# A nanobody against a Rubrobacteraceae monooxygenase

The starting design is a nanobody that lays its long CDR3 across the helices and strands of its target, an antibiotic biosynthesis monooxygenase from Rubrobacteraceae. All structures and outcomes here are computed, with each verdict coming from a predicted interface and none from an experiment.

Target sequence: MIAIFNSLPVKAGCEDEVVERFSGSRGNVQGFPGFVSMEVLKSEGEVLVITRWESREAFDGWVGSEEFKKAHSRGGAAELMSGRPKMSTFEVALERGPDGR

Starting nanobody: EVQLVESGGGVVQPGGSLRLSCAASGFTPRLYVDYWYRQAAGIERELIASITSGGSTNYVDSVKGRFTISRDNSENTMYLQMNSLRAEDTGLYYCAKFVFESLNPYSLFDDEEYWGQGTLVTVSS

Co-folded model of the target and the binder:
């Protein structure tokens, strides 16, 4: 399992509007093979989008797909950003739930 | 501005091979995915192969094992090696480049798509 962290530097006060862009959209990512989850986190000046995928191959398959390109056919939020996105990729080395598993 | 030019098409017998090239001019320091599409007469273009800027490749089932997409960044050129060609592979082959800012599920930025003019591949006996 891998996790993809997309850090979006957001202009102060624009965090909720950026988050809303993710809640109002009906992309196909949740139905794509190997998708596990997406979380959208906010803090002052930052929105962090975390996706989890079963494998690197599944994530790369999505990036190369028509579904990915179609989801990127709309922009229009660049004025809410204070800089360029930064991406980090991690292998999930350990998970622990509330019951210690 | 990014411009794409295909070459390497031609007439070949079934079972033969061809190597297509897609030379790109213009550069942007943005994320991108490179694609090969093909279009048979009377049919919509279909995606057949893609390669990400990181080098990861994808293929449709009908070409998997026969076609190989690759890229030479020093020459700014993408290739499609086509082996074991069949009559149904006949068509107009296009390269395309999709340029974007982030790997999020939805775009917050204006993304760009560029297309070549196409190169014809004819597989006939």
């Amino acid at each position: 399992m891998i996790a993809i962290f997309n850090s979006l530097p957001v202009k102060a006060g624009c965090e909720d509007e950026v988050v809303e862009r993710f809640s109002g959209s009906r992309g196909n990512v949740q139905g794509f093979p190997g998708f596990v989850s997406m979380e959208v986190l906010k803090s002052e000046g930052e929105v962090l989008v975390i996706t989890r995928w079963e494998s690197r191959e599944a994530f790369d398959g999505w990036v190369g797909s028509e579904e990915f390109k179609k989801a990127h056919s709309r922009g229009g939020a660049a004025e809410l950003m204070s800089g360029r996105p930064k991406m980090s990729t991690f292998e999930v080395a350990l998970e622990r739930g509330p019951d210690g598993r | 501005e990014v411009q794409l030019v295909e070459s390497g098409g031609g007439v070949v017998q079934p079972g033969g091979s061809l190597r297509l090239s897609c030379a790109a001019s213009g550069f942007t320091p943005r994320l991108y995915v490179d694609y090969w599409y093909r279009q048979a007469a009377g049919i919509e273009r279909e995606l057949i192969a893609s390669i990400t800027s990181g080098g990861s490749t994808n293929y449709v089932d009908s070409v998997k094992g026969r076609f190989t997409i690759s890229r030479d960044n020093s020459e700014n050129t993408m290739y499609l090696q086509m082996n074991s060609l069949r009559a149904e592979d006949t068509g107009l082959y296009y390269c395309a480049k999709f340029v974007f800012e982030s790997l999020n599920p939805y775009s917050l930025f204006d993304d760009e798509e560029y297309w070549g003019q196409g190169t014809l591949v004819t597989v006939s006996s």

Numbering runs sequentially along each chain, without an antibody scheme. At the tip of CDR3, Leu103, Asn104 and Pro105 sit against a largely hydrophobic surface that includes target Phe22, Met38, Val49 and Phe59, along with the polar Asn6. Further on, binder Leu108 and Phe109 meet target Met81. The base of the loop rests on the target helix carrying Phe68, Lys69 and His72, while CDR2 hydrogen-bonds to target Asp60 and Gly64. Each mutant is made from, and compared with, the best design so far, called the parent.

## The helical face and the CDR2 edge

The first mutant combines R30S and F100P, and predicted affinity falls. Binder Arg30 only grazes target Arg84, and serine finds no steady partner. Phe100 lies against target Phe68 and His72, whereas proline keeps only Phe68. Losing the ring and constraining the backbone is a plausible cost, though the two substitutions cannot be separated.

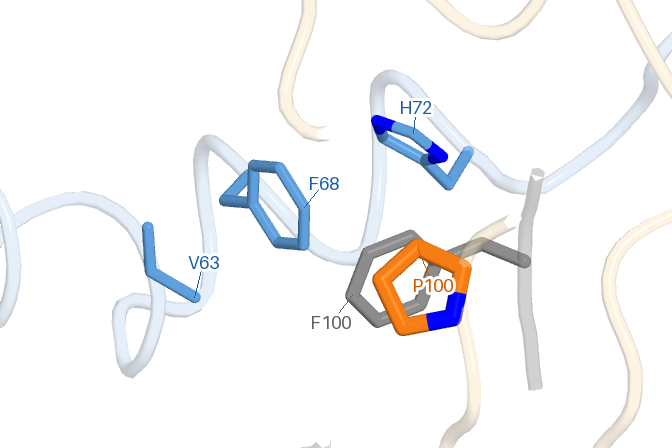
F100P beside target Val63, Phe68 and His72, with the old side chain in gray, the new one in orange and target residues in blue. Each close-up shows one of several predicted models, with close polar atoms joined by dashes; the description keeps to bonds found in a majority of the models.

N58T leaves predicted affinity about where it was. In CDR2, Asn58 hydrogen-bonds to the backbone of target Asp60, while the shorter threonine merely brushes target Gly61. That bond seems to be worth little, perhaps because water can replace it. The parent keeps its asparagine.

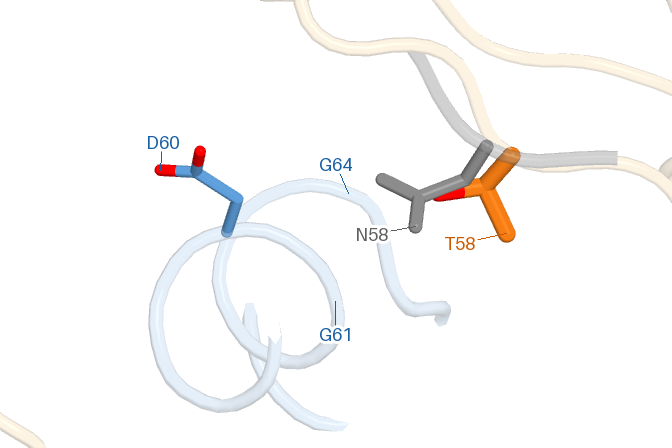
N58T with target Asp60, Gly61 and Gly64.

## The CDR3 tip and its flanks

Pairing N58T with N104L also makes no appreciable difference to predicted affinity. Thr58 again gives up the bond to target Asp60. Leu104 loses the asparagine's hydrogen bond to target Asn6, but stays against Asn6, Phe22 and Val49 and reaches Leu8 as well. A polar bond appears to be traded evenly for hydrophobic contact, and neither substitution is kept.

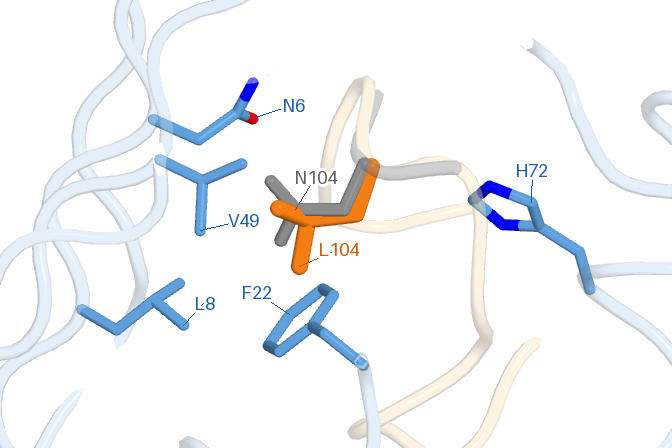
N104L among target Asn6, Leu8, Phe22, Val49 and His72.

With N104A and L108V, predicted affinity rises, and this mutant becomes the parent. Ala104 still touches target Asn6, Phe22 and Val49, and now bonds to Asn6 through its own backbone. Val108 stops packing against target Ala77 but retains Arg21, Phe22 and Met81, as well as the main-chain bonds to Ala77 and Ala78. Smaller side chains may let the loop settle more closely, although this mutant cannot say which substitution matters more.

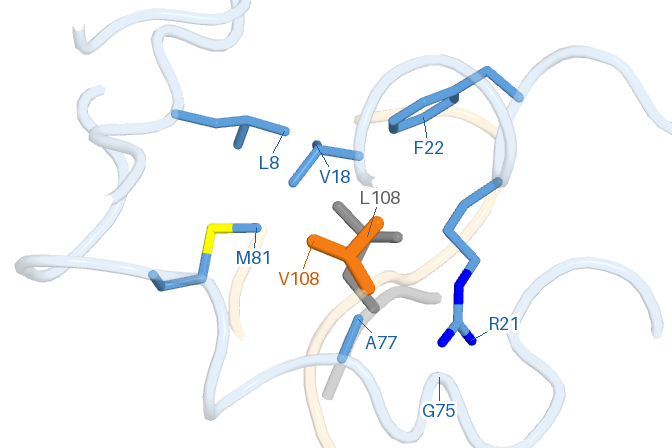
L108V with target Arg21, Phe22, Ala77 and Met81 among its neighbours.

V108Y lowers predicted affinity. Valine sits against the nonpolar side chains of target Phe22 and Met81. Tyrosine leaves them for Arg74 and Gly75, bonds to the backbone of Arg21, and shifts the main-chain pairing to target Gly76 and Ala77. The ring is probably too large for the valine's place, and its new contacts do not seem to compensate.

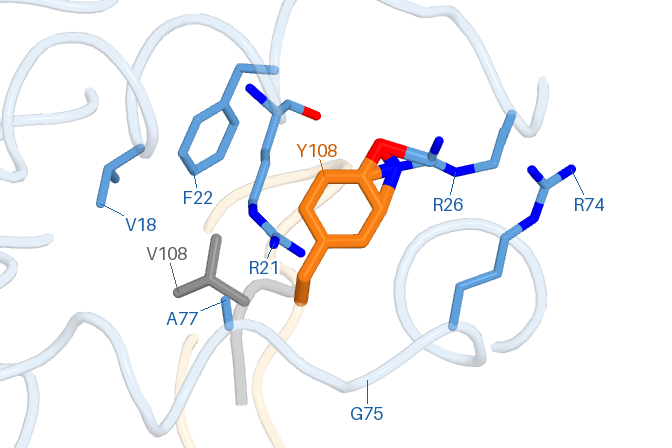
V108Y near target Arg21, Phe22, Arg74, Gly75 and Ala77.

Predicted affinity falls when F100Y and D111N are made together. Tyr100 holds on to target Phe68 but loses the phenylalanine's contact with His72. Binder Asp111 hydrogen-bonds to that same histidine, and the uncharged Asn111 bonds to its backbone. Both substitutions alter how His72 is held, so either could be responsible.

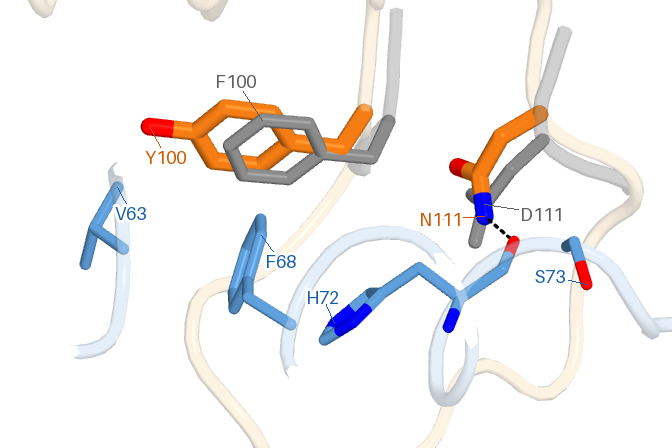
F100Y and D111N beside target Phe68, His72 and Ser73.

The pair S107T and F109L brings predicted affinity down. Thr107 touches target His72 as serine does, and Leu109 touches target Met81 and Pro85 as phenylalanine does, so the direct contacts do not explain the result. Nearby, binder Ala104 loses target Phe22, which may signal a small shift of the loop.

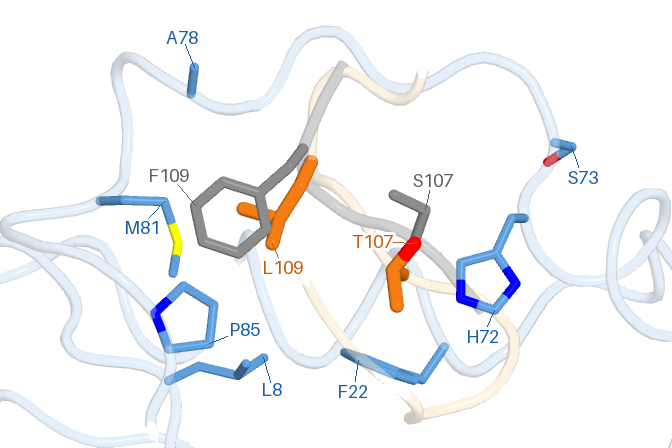
F109L and S107T with target Phe22, His72, Met81 and Pro85.

F109Y raises predicted affinity and joins N104A and L108V in the parent. The ring remains against target Met81 and Pro85, and the residue gains a hydrogen bond to the backbone of target Gly83. The likely explanation is that the ring is already well placed, so the added hydroxyl reaches a polar partner at no cost in packing.

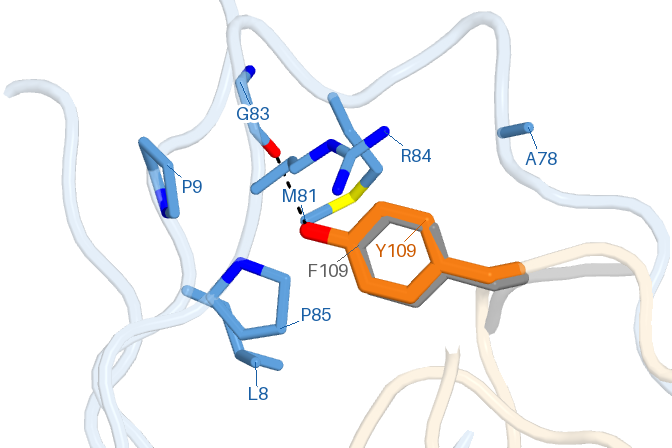
F109Y beside target Met81, Gly83, Arg84 and Pro85.

## The base of CDR3 and the strands beneath its tip

After F98V, predicted affinity is essentially unchanged, and the parent stays as it is. Phe98 spans target Phe68, Lys69 and His72, while valine reaches only Lys69. Binder Leu103 picks up target Phe68, and new hydrogen bonds form from binder Tyr106 and Ser107, which may offset the loss. The ring at 98 looks dispensable despite its broad contact.

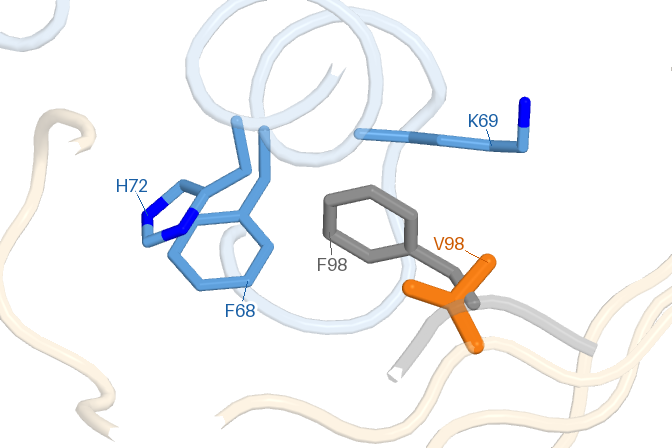
F98V against target Phe68, Lys69 and His72.

S50H with A104T makes predicted affinity fall. In CDR2, His50 still touches target Gly64 but lacks the serine's hydrogen bond to its backbone. Thr104 adds contact with target Leu8 but loses the alanine's backbone bond to Asn6. Each site gains bulk and gives up a polar interaction, and the cost could lie at either.

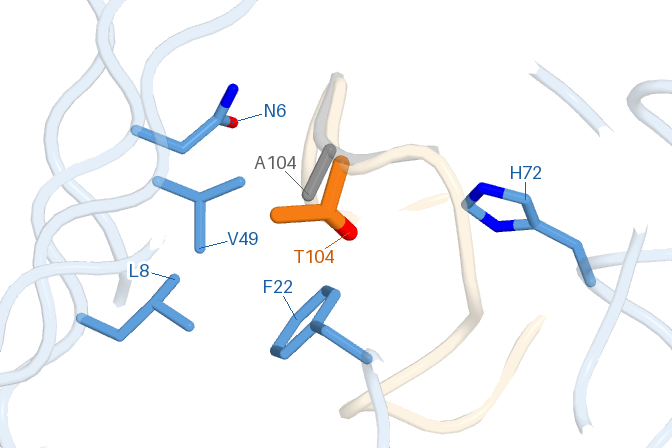
A104T among target Asn6, Leu8, Phe22 and Val49.

At the same positions, S50R and A104Y send predicted affinity sharply down. Arg50 looks comfortable, keeping the bond to target Gly64 and adding a salt bridge to Glu66. Tyr104, however, abandons target Asn6 and Val49, lying instead against Phe22 and Met38 and bonding to the Phe22 backbone. Contacts change as far away as binder Tyr37, which lets go of target Glu66. An oversized residue at the tip may be displacing the nanobody, though the arginine could contribute.

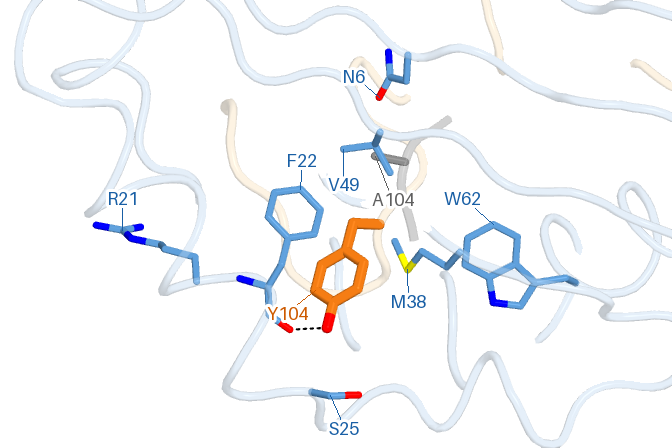
A104Y with target Asn6, Phe22, Met38 and Val49.

F98W together with E113R produces a large fall in predicted affinity. Binder Glu113 forms a salt bridge with target Lys69, whereas arginine brings a like charge to the area and only skims target Ser73. Trp98 keeps Lys69 but loses Phe68 and His72. Valine at 98 sheds those same contacts harmlessly, which points toward the charge reversal, without ruling out the bulk of tryptophan.

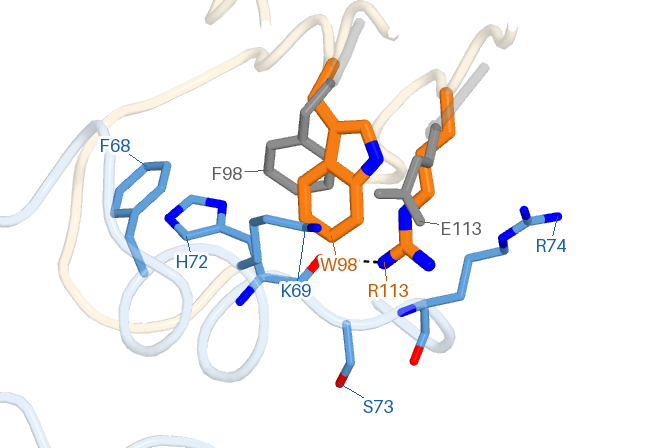
F98W and E113R near target Phe68, Lys69, His72 and Ser73.

## The centre of CDR3 and the surrounding target loops

Predicted affinity falls with L103P. Proline preserves the leucine's contacts with target Phe59 and Met87 and also touches Asn6, but the backbone bond to Asn6 disappears, as does the one from neighbouring Ala104. Proline has no amide hydrogen and restricts the main chain, so in this parent it probably spoils the fit against the target strand.

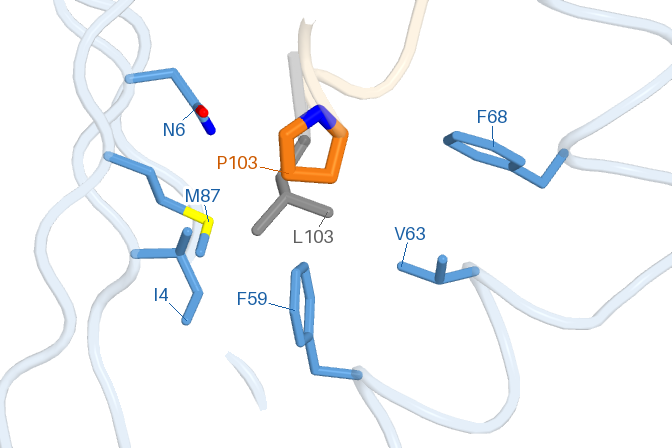
L103P beside target Asn6, Phe59, Phe68 and Met87.

Combining S56R and Y106F lowers predicted affinity. Binder Arg56 replaces the serine's hydrogen bond to target Asp60 with a salt bridge, but comes close to the target's own positively charged Arg56. Tyr106 lies across target Phe22, Arg26, Gly27, Val29, Met38 and Ala71, while phenylalanine touches just Arg21 and Phe22. Charge repulsion, the relocated ring or both may account for the drop.

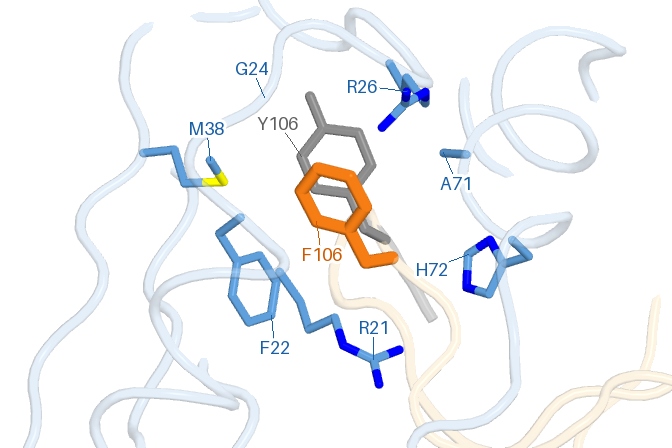
Y106F with target Arg21, Phe22, Arg26, Met38 and Ala71.

With S102Y and P105L, predicted affinity falls steeply. Both new side chains touch more of the target. Position 102 extends from target Pro85 to Asn6 and Leu8, and position 105 exchanges target Thr51 for Phe35, Trp53 and Trp62. Between them, however, Ala104 loses its packing and backbone bond with target Asn6. Added bulk, or the loss of proline's rigidity, probably distorts the tip by more than the new contacts repay.

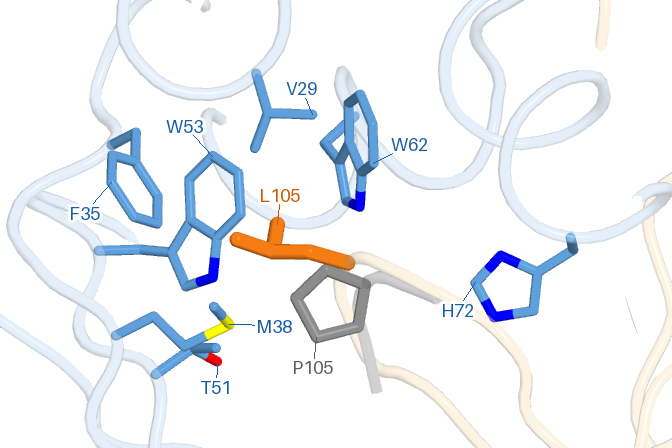
P105L among target Val29, Phe35, Met38, Thr51, Trp53 and Trp62.

A104L on its own reduces predicted affinity. Leucine reaches target Leu8, but the alanine's backbone bond to Asn6 goes, and binder Ser102, Pro105 and Tyr106 lose target Pro85, Thr51 and Met38, respectively. This mutant isolates position 104, and it agrees with the earlier pairs in suggesting that a small side chain there lets the surrounding loop sit better.

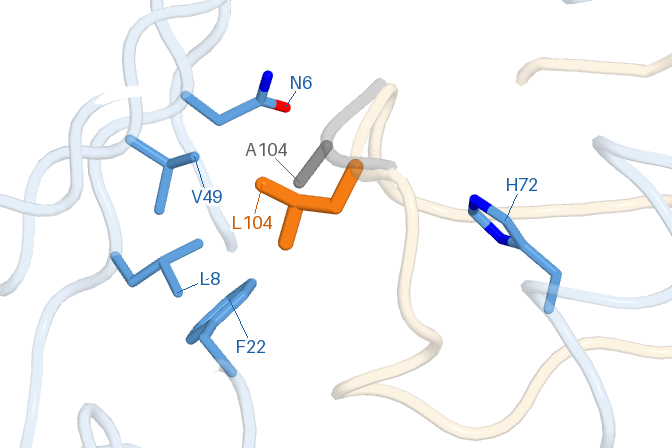
A104L beside target Asn6, Leu8, Phe22 and Val49.

When L103P is paired with Y106G, predicted affinity holds roughly level, and the parent is retained. Pro103 again lacks the backbone bond to target Asn6, and Gly106 trades the tyrosine's broad packing for glancing contact. Since L103P alone is unfavourable, glycine appears to compensate in this setting. It may give the loop room to adjust, as a new backbone bond from binder Ser107 to target Arg21 suggests.

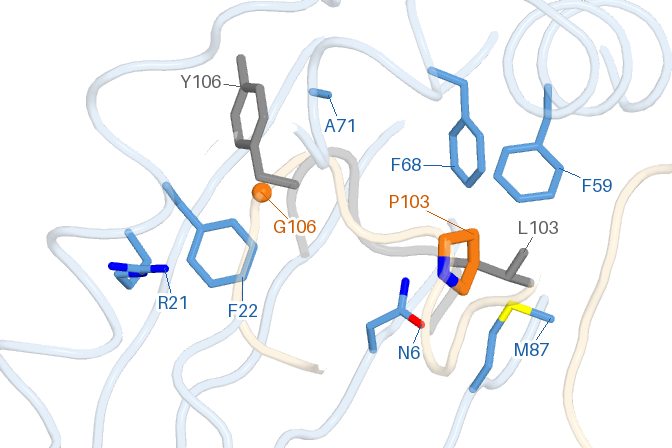
Y106G and L103P with target Asn6, Arg21, Phe22, Phe59 and Met87.

S107H causes a sharp fall in predicted affinity. Serine rests on target His72. Histidine keeps that contact, extends to target Arg74, Gly75 and Gly76, and makes a main-chain bond with Ala71. Its neighbours give ground, with Tyr106 losing target Ala71 and Val108 losing target Arg21. Crowding is a reasonable guess, though these changes hardly explain so large an effect.

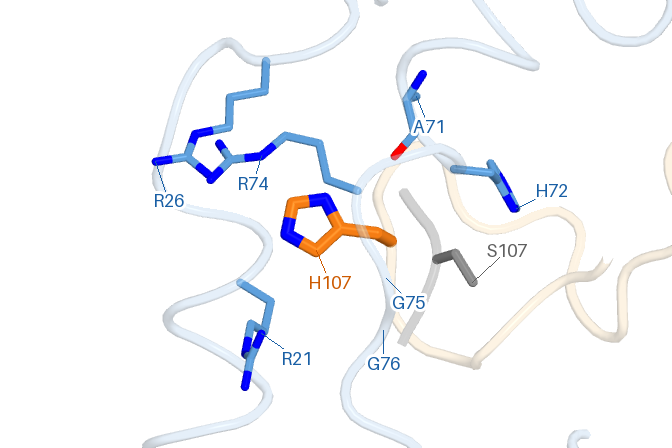
S107H near target Ala71, His72, Arg74, Gly75 and Gly76.

Predicted affinity rises with F98N and Y106E, and both are carried forward. Asn98 gives up the ring's contacts with target Phe68 and His72 but hydrogen-bonds to Lys69. Glu106 covers less surface than tyrosine, lying against target Phe22 and Ser25 and bonding to the backbone of Arg26. An acid may suit the neighbourhood of target Arg21 and Arg26, although no salt bridge appears. As in the glycine mutant, the Ser107 backbone bonds to target Arg21. Neither substitution is tested alone, so the gain belongs to the pair.

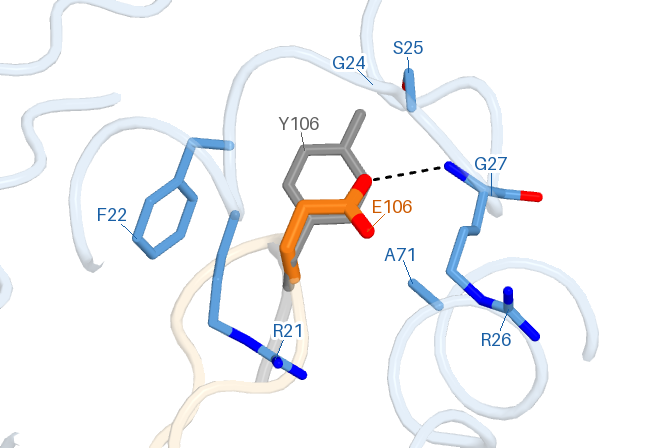
Y106E beside target Arg21, Phe22, Ser25, Arg26 and Gly27.

## The interface as a whole

The best design carries F98N, N104A, Y106E, L108V and F109Y, all in CDR3. Its predicted affinity is far above that of the starting nanobody, and its interface is modelled with confidence.

Final nanobody: EVQLVESGGGVVQPGGSLRLSCAASGFTPRLYVDYWYRQAAGIERELIASITSGGSTNYVDSVKGRFTISRDNSENTMYLQMNSLRAEDTGLYYCAKNVFESLAPESVYDDEEYWGQGTLVTVSS

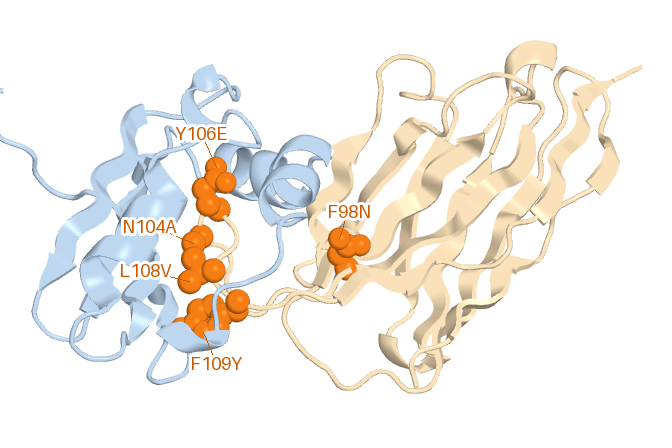
The final complex, with the target in pale blue, the binder in pale orange and the side chains that differ from the start as orange spheres.

The predictions favour a compact CDR3 tip that fits closely into the target's hydrophobic surface. Binder Leu103 covers target Phe59 and Met87, Ala104 sits by Asn6 and Phe22, and Pro105 meets Val29 and Met38. Beyond the tip, they favour a small serine at 107, a modest aliphatic residue such as valine at 108, and a tyrosine at 109 that both packs and bonds to the backbone of target Gly83.

Around that core, the favoured design holds target His72 with Phe100 and Asp111, pairs Glu113 with target Lys69, and keeps small hydrogen-bonding serines at 50 and 56, although the evidence for these comes from paired substitutions. Binder positions 98 and 106 need not be aromatic, and together they do better in the predictions as asparagine and glutamate.

What the predictions mainly discourage is extra bulk within the loop, most clearly at 104, 107 and 108, and possibly at 102 or 105. Proline at 103 is unfavourable on its own, and positive charge facing target Lys69 or Arg56 is suspect. Larger side chains often touch more of this target while predicted affinity falls, so the better prospect is a side chain that leaves the loop seated and offers a hydrogen bond to a partner already within reach.